# An antibody Fv against the helical face of an arsenate reductase

The surface this antibody Fv covers on arsenate reductase from Weeksellaceae is formed mainly by a helix near each end of the target chain, with a short strand alongside. It mixes exposed aromatic rings with acidic, basic and amide side chains.

Target sequence: MIKVLHNDTCSKSRAILEYLDENGVQFEILDIIKNPLSEVELKTILKKLGKTAKEIVRYFDPEYSTKYKYSEQTEEEVFDVILHNPQLMQRPILVKGNLAMVCRPVENVRFFID

Starting Fv: VH: QVQLQESGPGLVKPSETLSLTCTVSGFSIKDSQWHWVRQAPGKGLEWLGVIFGDGFTSYNTPFTSRLTISVDTSKNQFSLKLSSVTAADTAVYYCARLDDSGLGHWGQGTLVTVSS VL: EIVLTQSPDFQSVTPKEKVTITCRASQSVNNFLHWYQQKPDQSPKLLIKHATTLQSGIPSRFSGSGSGTDFTLTINSLEAEDAATYYCQQMYSRYDTFGQGTKLEIK

Structure prediction before any mutation:
């Protein structure tokens, strides 16, 4: 069972879901905008990804970059930004057991389903 | 601007190991996928394998016993080693970066000749 | 292994003509298919990504179509500079593969 953390307006998420279905992979969709991650859940996802909040924030999104472009943020500050602004987290994210992956580019899905 | 440059010996003896390095500038090697592709003279493109910035690799099936791809994040480089070479391994070797989709950045290529 | 078969292998073409190159996959690759142009003594250059999306900086006379197993690269009004070898590539399986190439020459 793969969990797909996404927002339903993302065309890249659609390609990944189609890929999973074509390859007979069972999956569950979690809309992170409608159902934002809790603090504990976000910490868990970062641990499964093996990544920092700085590595998964949408750094070049105007909502983030215009506010923070010219100052360095701590990991804790970026974590709090994502926690309160789930649209600023990179997506889609695939989760399987103790492993997770940011599926960008979408071709990455082929390495996660094995 | 992202740039990739292959380097290494242009001549390798049969049965020895072919060794190449791709130096990446303008982008952190940690943040993408890095591919090796080769082209024998007068022939088509042949995919060899990929390495992620975290060290995960996937190799084309004929090369799984002879090919090693590695990354050195401190030098912003990734490398190819192909052991037990024969004349069939004579080719232009390209390094390439997976962009948002597809291989959007390529090195200039380096010819490696396997000959006695 | 997913085999990509291009057609034709070679075509001699006249400037201003519409040129069509096909790529057939041995099994579905959905839209995970890319097209490259390679001029003599140069590196490949990405033209089309995900079957239909034109890469930034590529002239609009190039277009791609298809999904699944049958794909087409079209050059709508050929220019002399388009003389090159064209390759399709799939990134659907764990192992990338390329088509054998289609060489276009100017008459």

Numbering runs sequentially along each chain, and binder residues are always marked heavy or light. At the start, the heavy chain meets target Pro105, Glu107, Asn108 and Phe111. The light chain reaches from target Glu18, Tyr19, Glu22 and Asn23 across to Glu107, Arg110 and the target's C-terminus.

All structures and outcomes here are computed predictions, and no binding has been measured. Each mutant is made from, and compared with, the current lead, meaning the best design so far.

## Light Arg94→Trp

With light Arg94→Trp, the Fv is likely a far poorer binder than the starting design. The arginine, in CDR-L3, lies against target Phe111, hydrogen-bonds to its backbone and forms a salt bridge with target Asp114. The mutant has no reliable pose, but losing the charge and flexible reach of arginine is a plausible cause.

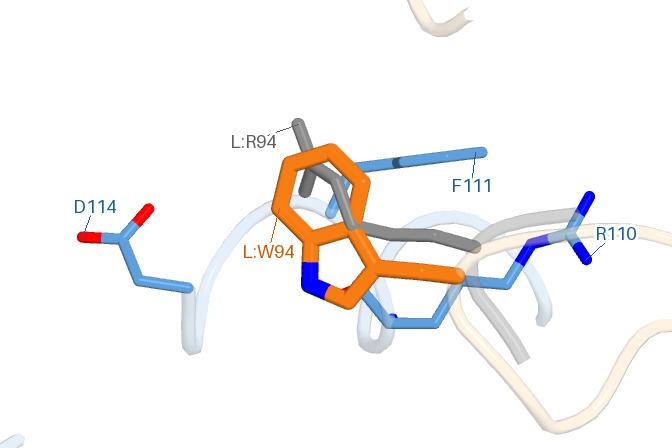
Light Arg94→Trp beside target Arg110, Phe111 and Asp114, with the old side chain gray, the new one orange and target residues blue. Throughout, dashed lines are the polar contacts of just the one model drawn; the description keeps to bonds found in a majority of the models.

## Light Met91→Tyr

Relative to the current lead, light Met91→Tyr is predicted to strongly disfavor complex formation. This CDR-L3 methionine rests against target Glu107 and Arg110 and makes a backbone hydrogen bond to the latter. A rigid ring may not fit where the flexible chain does, although the mutant complex is too uncertain to show this.

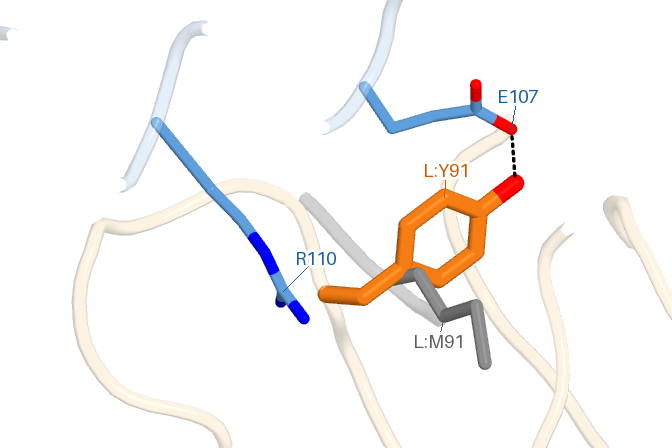
Light Met91→Tyr with target Glu107 and Arg110.

## Heavy Val50→Phe

The heavy Val50→Phe mutant is expected to bind much more weakly than the current lead. The CDR-H2 valine helps surround target Phe111, together with heavy Phe52, Phe56 and Ser58. No dependable pose emerges, perhaps because the added ring takes up space that the target's ring needs.

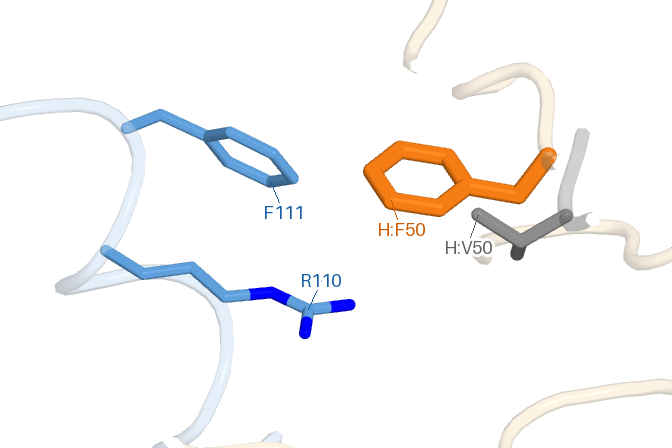
Heavy Val50→Phe with target Arg110 and Phe111.

## Heavy Asp100→Phe / light Arg94→His

Heavy Asp100→Phe / light Arg94→His likely makes a much poorer binder. The CDR-H3 aspartate only grazes target Pro105 and Glu107, whereas the arginine engages target Phe111 and Asp114. Histidine, shorter and mostly neutral, would struggle to keep the salt bridge. The mutant cannot be placed with confidence, however, and either substitution could be responsible.

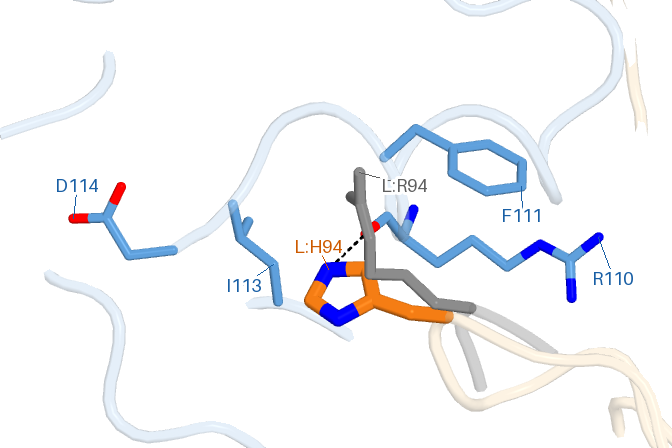
Light Arg94→His with target Arg110, Phe111, Ile113 and Asp114.

## Light Tyr92→Ile

Compared with the current lead, light Tyr92→Ile is computed to disfavor the complex heavily. The CDR-L3 tyrosine lies against target Tyr19, makes a backbone hydrogen bond to it, and also hydrogen-bonds to target Glu22 and Asn23. The new contacts are uncertain, but isoleucine has neither the ring nor the hydroxyl that seem to suit this partly polar patch.

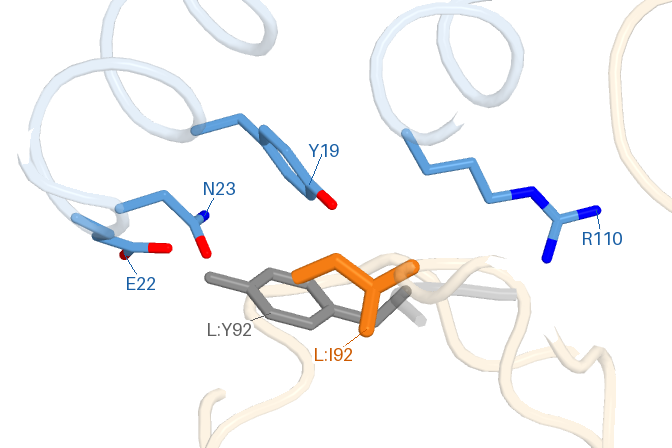
Light Tyr92→Ile, overlaid on the earlier design's pose, with target Tyr19, Glu22 and Asn23.

## Light Phe32→Tyr

For light Phe32→Tyr, predicted binding is stronger than that of the starting design, and this mutant becomes the current lead. The CDR-L1 ring keeps its contacts with target Tyr19 and Val106 and now reaches Glu107. A hydroxyl plausibly suits this border between nonpolar and charged surface.

Elsewhere, heavy Phe52 gains contact with target Met101, and heavy Phe56 with target Leu99, which may also help. Light Met91 loses its backbone hydrogen bond, and heavy Asp31 comes near the like charge of target Glu55.

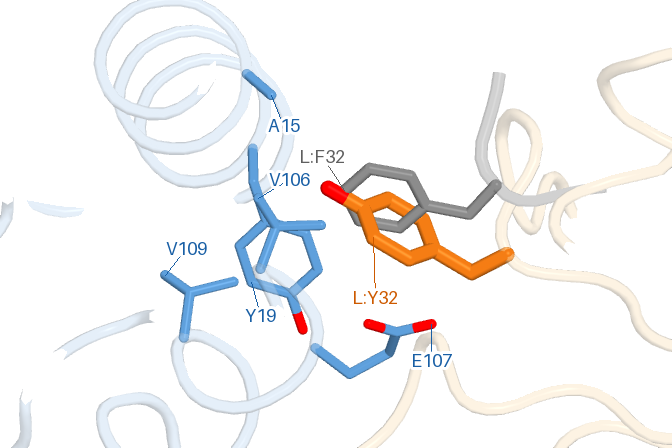
Light Phe32→Tyr with target Tyr19, Val106 and Glu107.

## Light Arg94→Gly / light Asp96→Glu

An Fv carrying light Arg94→Gly / light Asp96→Glu is likely a far poorer binder. In the current lead, the arginine hydrogen-bonds to the backbone of target Phe111 and Ile113, and the CDR-L3 aspartate forms a salt bridge with target Arg110. Glycine removes a side chain altogether, while glutamate keeps the charge but may misplace it. The pose is unreliable, and the two effects cannot be separated.

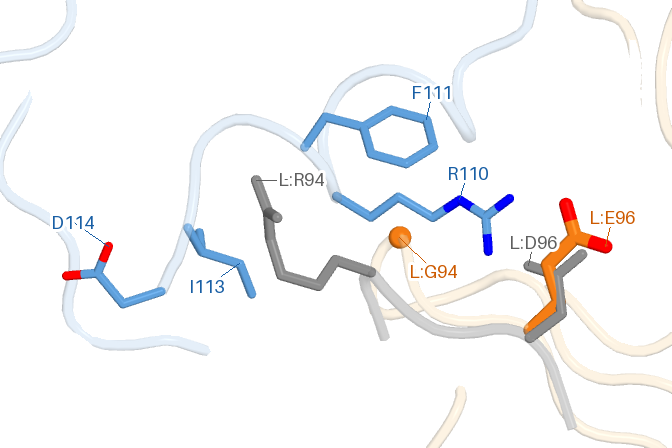
Light Arg94→Gly / light Asp96→Glu, overlaid on the earlier design's pose, with target Arg110, Phe111 and Ile113.

## Heavy Asp54→Asn

Heavy Asp54→Asn is predicted to favor complex formation relative to the current lead, and it is carried forward. The CDR-H2 aspartate only brushes target Leu49, and the asparagine is likewise in faint contact with target Lys48, Leu49, Gly50 and Ala100. These contacts do not explain the gain. Heavy Asp31 no longer sits close to target Glu55, which may ease some repulsion.

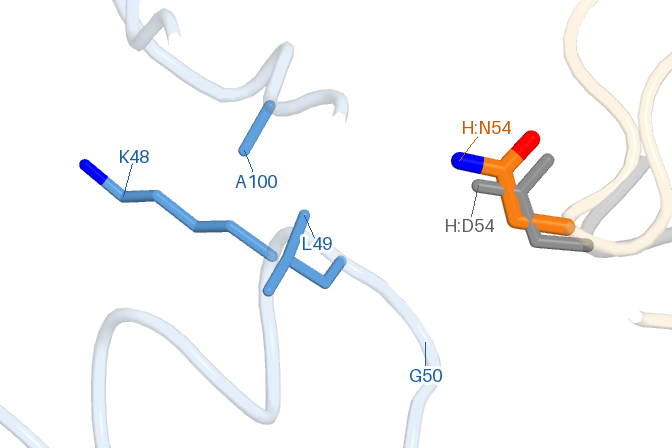
Heavy Asp54→Asn with target Lys48, Leu49, Gly50 and Ala100.

## Light Arg94→Trp in the current lead

When light Arg94→Trp is made in this newer background, modelled binding is far weaker than that of the current lead. This time the contacts can be read: tryptophan lies against target Phe111 and Asp114, but the arginine's hydrogen bond to the backbone of target Ile113 is gone. Packing apparently cannot replace polar bonding here, even though heavy Ser101 gains a hydrogen bond to target Glu107.

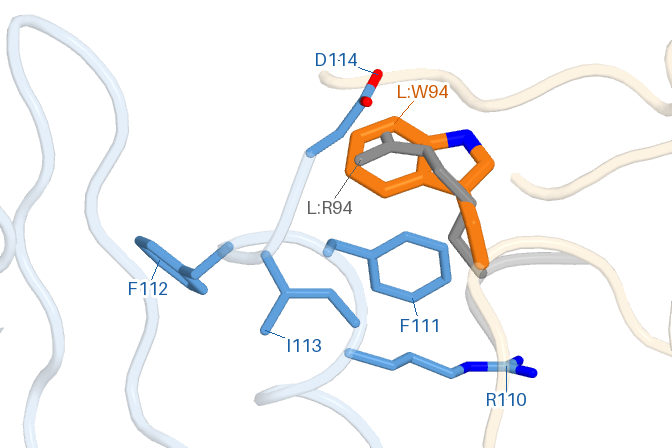
Light Arg94→Trp with target Phe111, Ile113 and Asp114.

## Heavy Gln33→Leu

Heavy Gln33→Leu likely gives a poorer binder than the current lead. The CDR-H1 glutamine hydrogen-bonds to target Asn108, whereas leucine simply rests against Asn108 and Phe111. Nearby contacts also shift: heavy Phe52 trades target Asn108 for Leu99, and heavy Phe56 loses target Met101 and Phe111. The amide pairing and the original ring packing seem worth more than the added nonpolar contact.

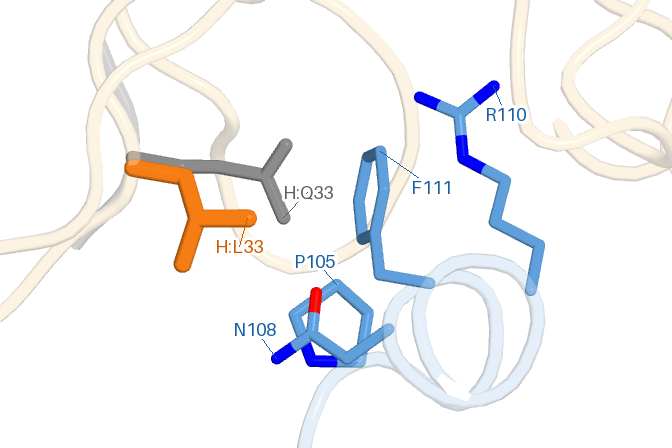
Heavy Gln33→Leu with target Pro105, Asn108 and Phe111.

## Heavy Leu98→Ile / heavy Ser101→His

Heavy Leu98→Ile / heavy Ser101→His is computed to leave complex formation about unchanged, and the current lead stays. In CDR-H3, isoleucine covers target Pro105 as leucine does. Histidine lies against target Glu107 and hydrogen-bonds to it, where the serine makes only marginal contact. The extra contact brings no evident benefit, unless the two substitutions offset each other.

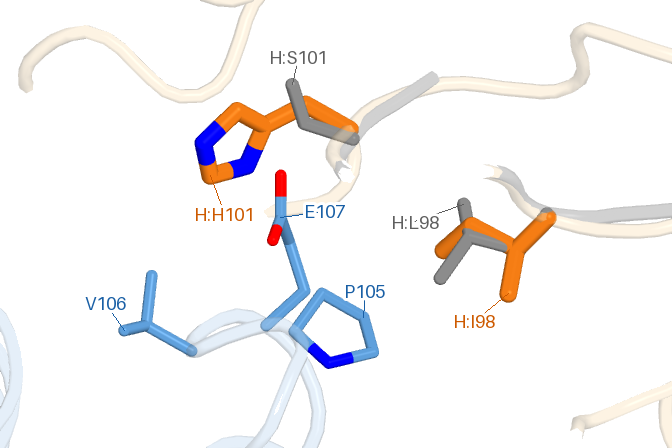
Heavy Leu98→Ile / heavy Ser101→His with target Pro105, Val106 and Glu107.

## Light His34→Lys / light Met91→Gln

The light His34→Lys / light Met91→Gln mutant is expected to bind more strongly than the current lead, and both substitutions are kept. In CDR-L1, lysine turns the histidine's hydrogen bond with target Glu107 into a salt bridge. Glutamine keeps the methionine's contact with target Arg110 but gives up Glu107.

Target Glu107 also regains its hydrogen bond with heavy Ser101 and loses packing with light His50. Better charge pairing is a reasonable explanation, although neither substitution is tested alone. Heavy Asp31 again approaches target Glu55, so that proximity does not appear decisive.

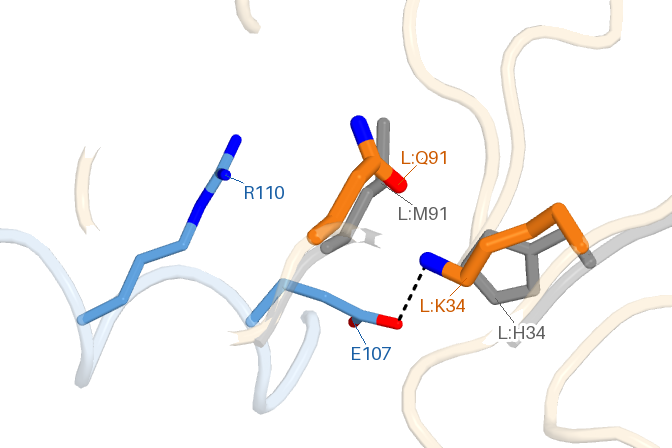
Light His34→Lys / light Met91→Gln with target Glu107 and Arg110.

## Light Tyr92→Trp / light Arg94→Ile

With light Tyr92→Trp / light Arg94→Ile, the Fv is likely a much poorer binder than the current lead. Tryptophan preserves the contacts with target Tyr19 and leans on Glu22, but loses the hydrogen bonds to Glu22 and Asn23. Isoleucine still touches target Phe111 without bonding to the target backbone, and light Asn30 loses its bond to target Glu18. Since packing largely survives, the combined loss of hydrogen bonds is the probable cause.

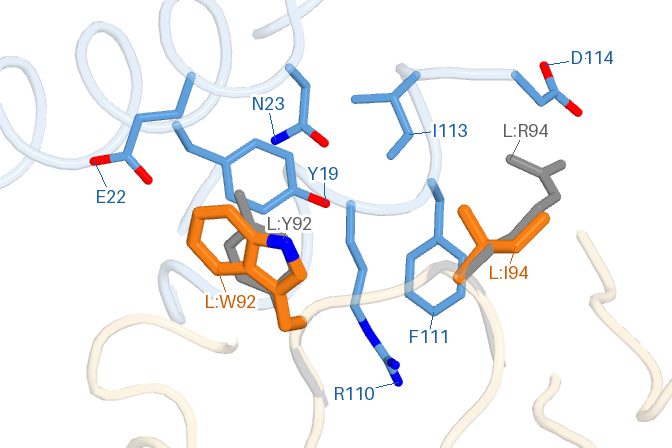
Light Tyr92→Trp / light Arg94→Ile with target Tyr19, Glu22, Asn23, Phe111 and Ile113.

## Light Asp96→Gly

Relative to the current lead, light Asp96→Gly is predicted to disfavor the complex sharply. The salt bridge to target Arg110 disappears, and glycine makes no lasting contact. Heavy Ser101, light Asn30 and light Arg94 also lose hydrogen bonding, and gains at heavy Asn54 and light Gln91 apparently do not compensate. As a single substitution, this is the clearest sign that target Arg110 needs an acidic partner.

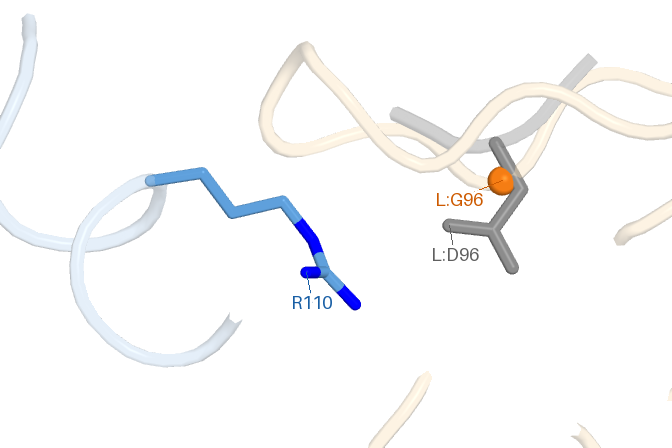
Light Asp96→Gly with target Arg110.

## Heavy Phe52→Tyr / light Asp96→Asn

For heavy Phe52→Tyr / light Asp96→Asn, computed binding is far weaker than that of the current lead. The CDR-H2 phenylalanine sits against target Met101, Asn108 and Phe111, and the aspartate pairs with target Arg110. The mutant yields no trustworthy pose. Loss of the negative charge would fit the glycine result, although the added hydroxyl may also contribute.

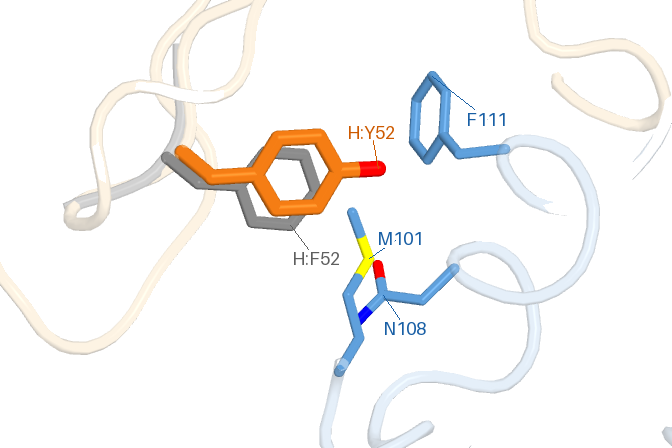
Heavy Phe52→Tyr, overlaid on the earlier design's pose, with target Met101, Asn108 and Phe111.

## The final design and the target's preferences

The best design carries heavy Asp54→Asn / light Phe32→Tyr / light His34→Lys / light Met91→Gln. It is predicted to bind far better than the starting Fv, with a confidently modelled interface.

Final Fv: VH: QVQLQESGPGLVKPSETLSLTCTVSGFSIKDSQWHWVRQAPGKGLEWLGVIFGNGFTSYNTPFTSRLTISVDTSKNQFSLKLSSVTAADTAVYYCARLDDSGLGHWGQGTLVTVSS VL: EIVLTQSPDFQSVTPKEKVTITCRASQSVNNYLKWYQQKPDQSPKLLIKHATTLQSGIPSRFSGSGSGTDFTLTINSLEAEDAATYYCQQQYSRYDTFGQGTKLEIK

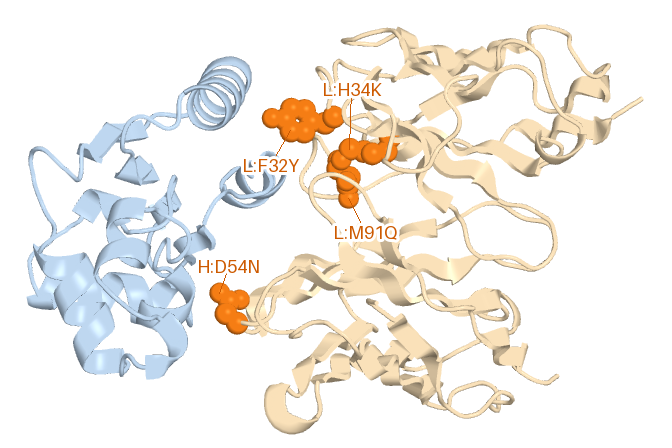
The whole final complex, with the target pale blue, the binder pale orange and the side chains that differ from the start as orange spheres.

The predictions favor a light chain that matches the target's charges and hydrogen-bonding groups. Light Asp96 pairs with target Arg110, light Arg94 bonds to the backbone of target Phe111 and Ile113, and light Lys34, introduced together with light Gln91, pairs with target Glu107. Tyrosines at light 32 and 92 cover target Tyr19 while reaching polar residues nearby.

On the heavy chain, they favor a small side chain at 50 and phenylalanines at 52 and 56 around target Phe111, an amide at 33 for target Asn108, and asparagine over aspartate at 54. Heavy 98 and 101 appear more tolerant.

They argue against large rings at heavy 50 or light 91, against removing the charge at light 94 or 96, and against trading hydrogen bonds for nonpolar packing at heavy 33 or light 92.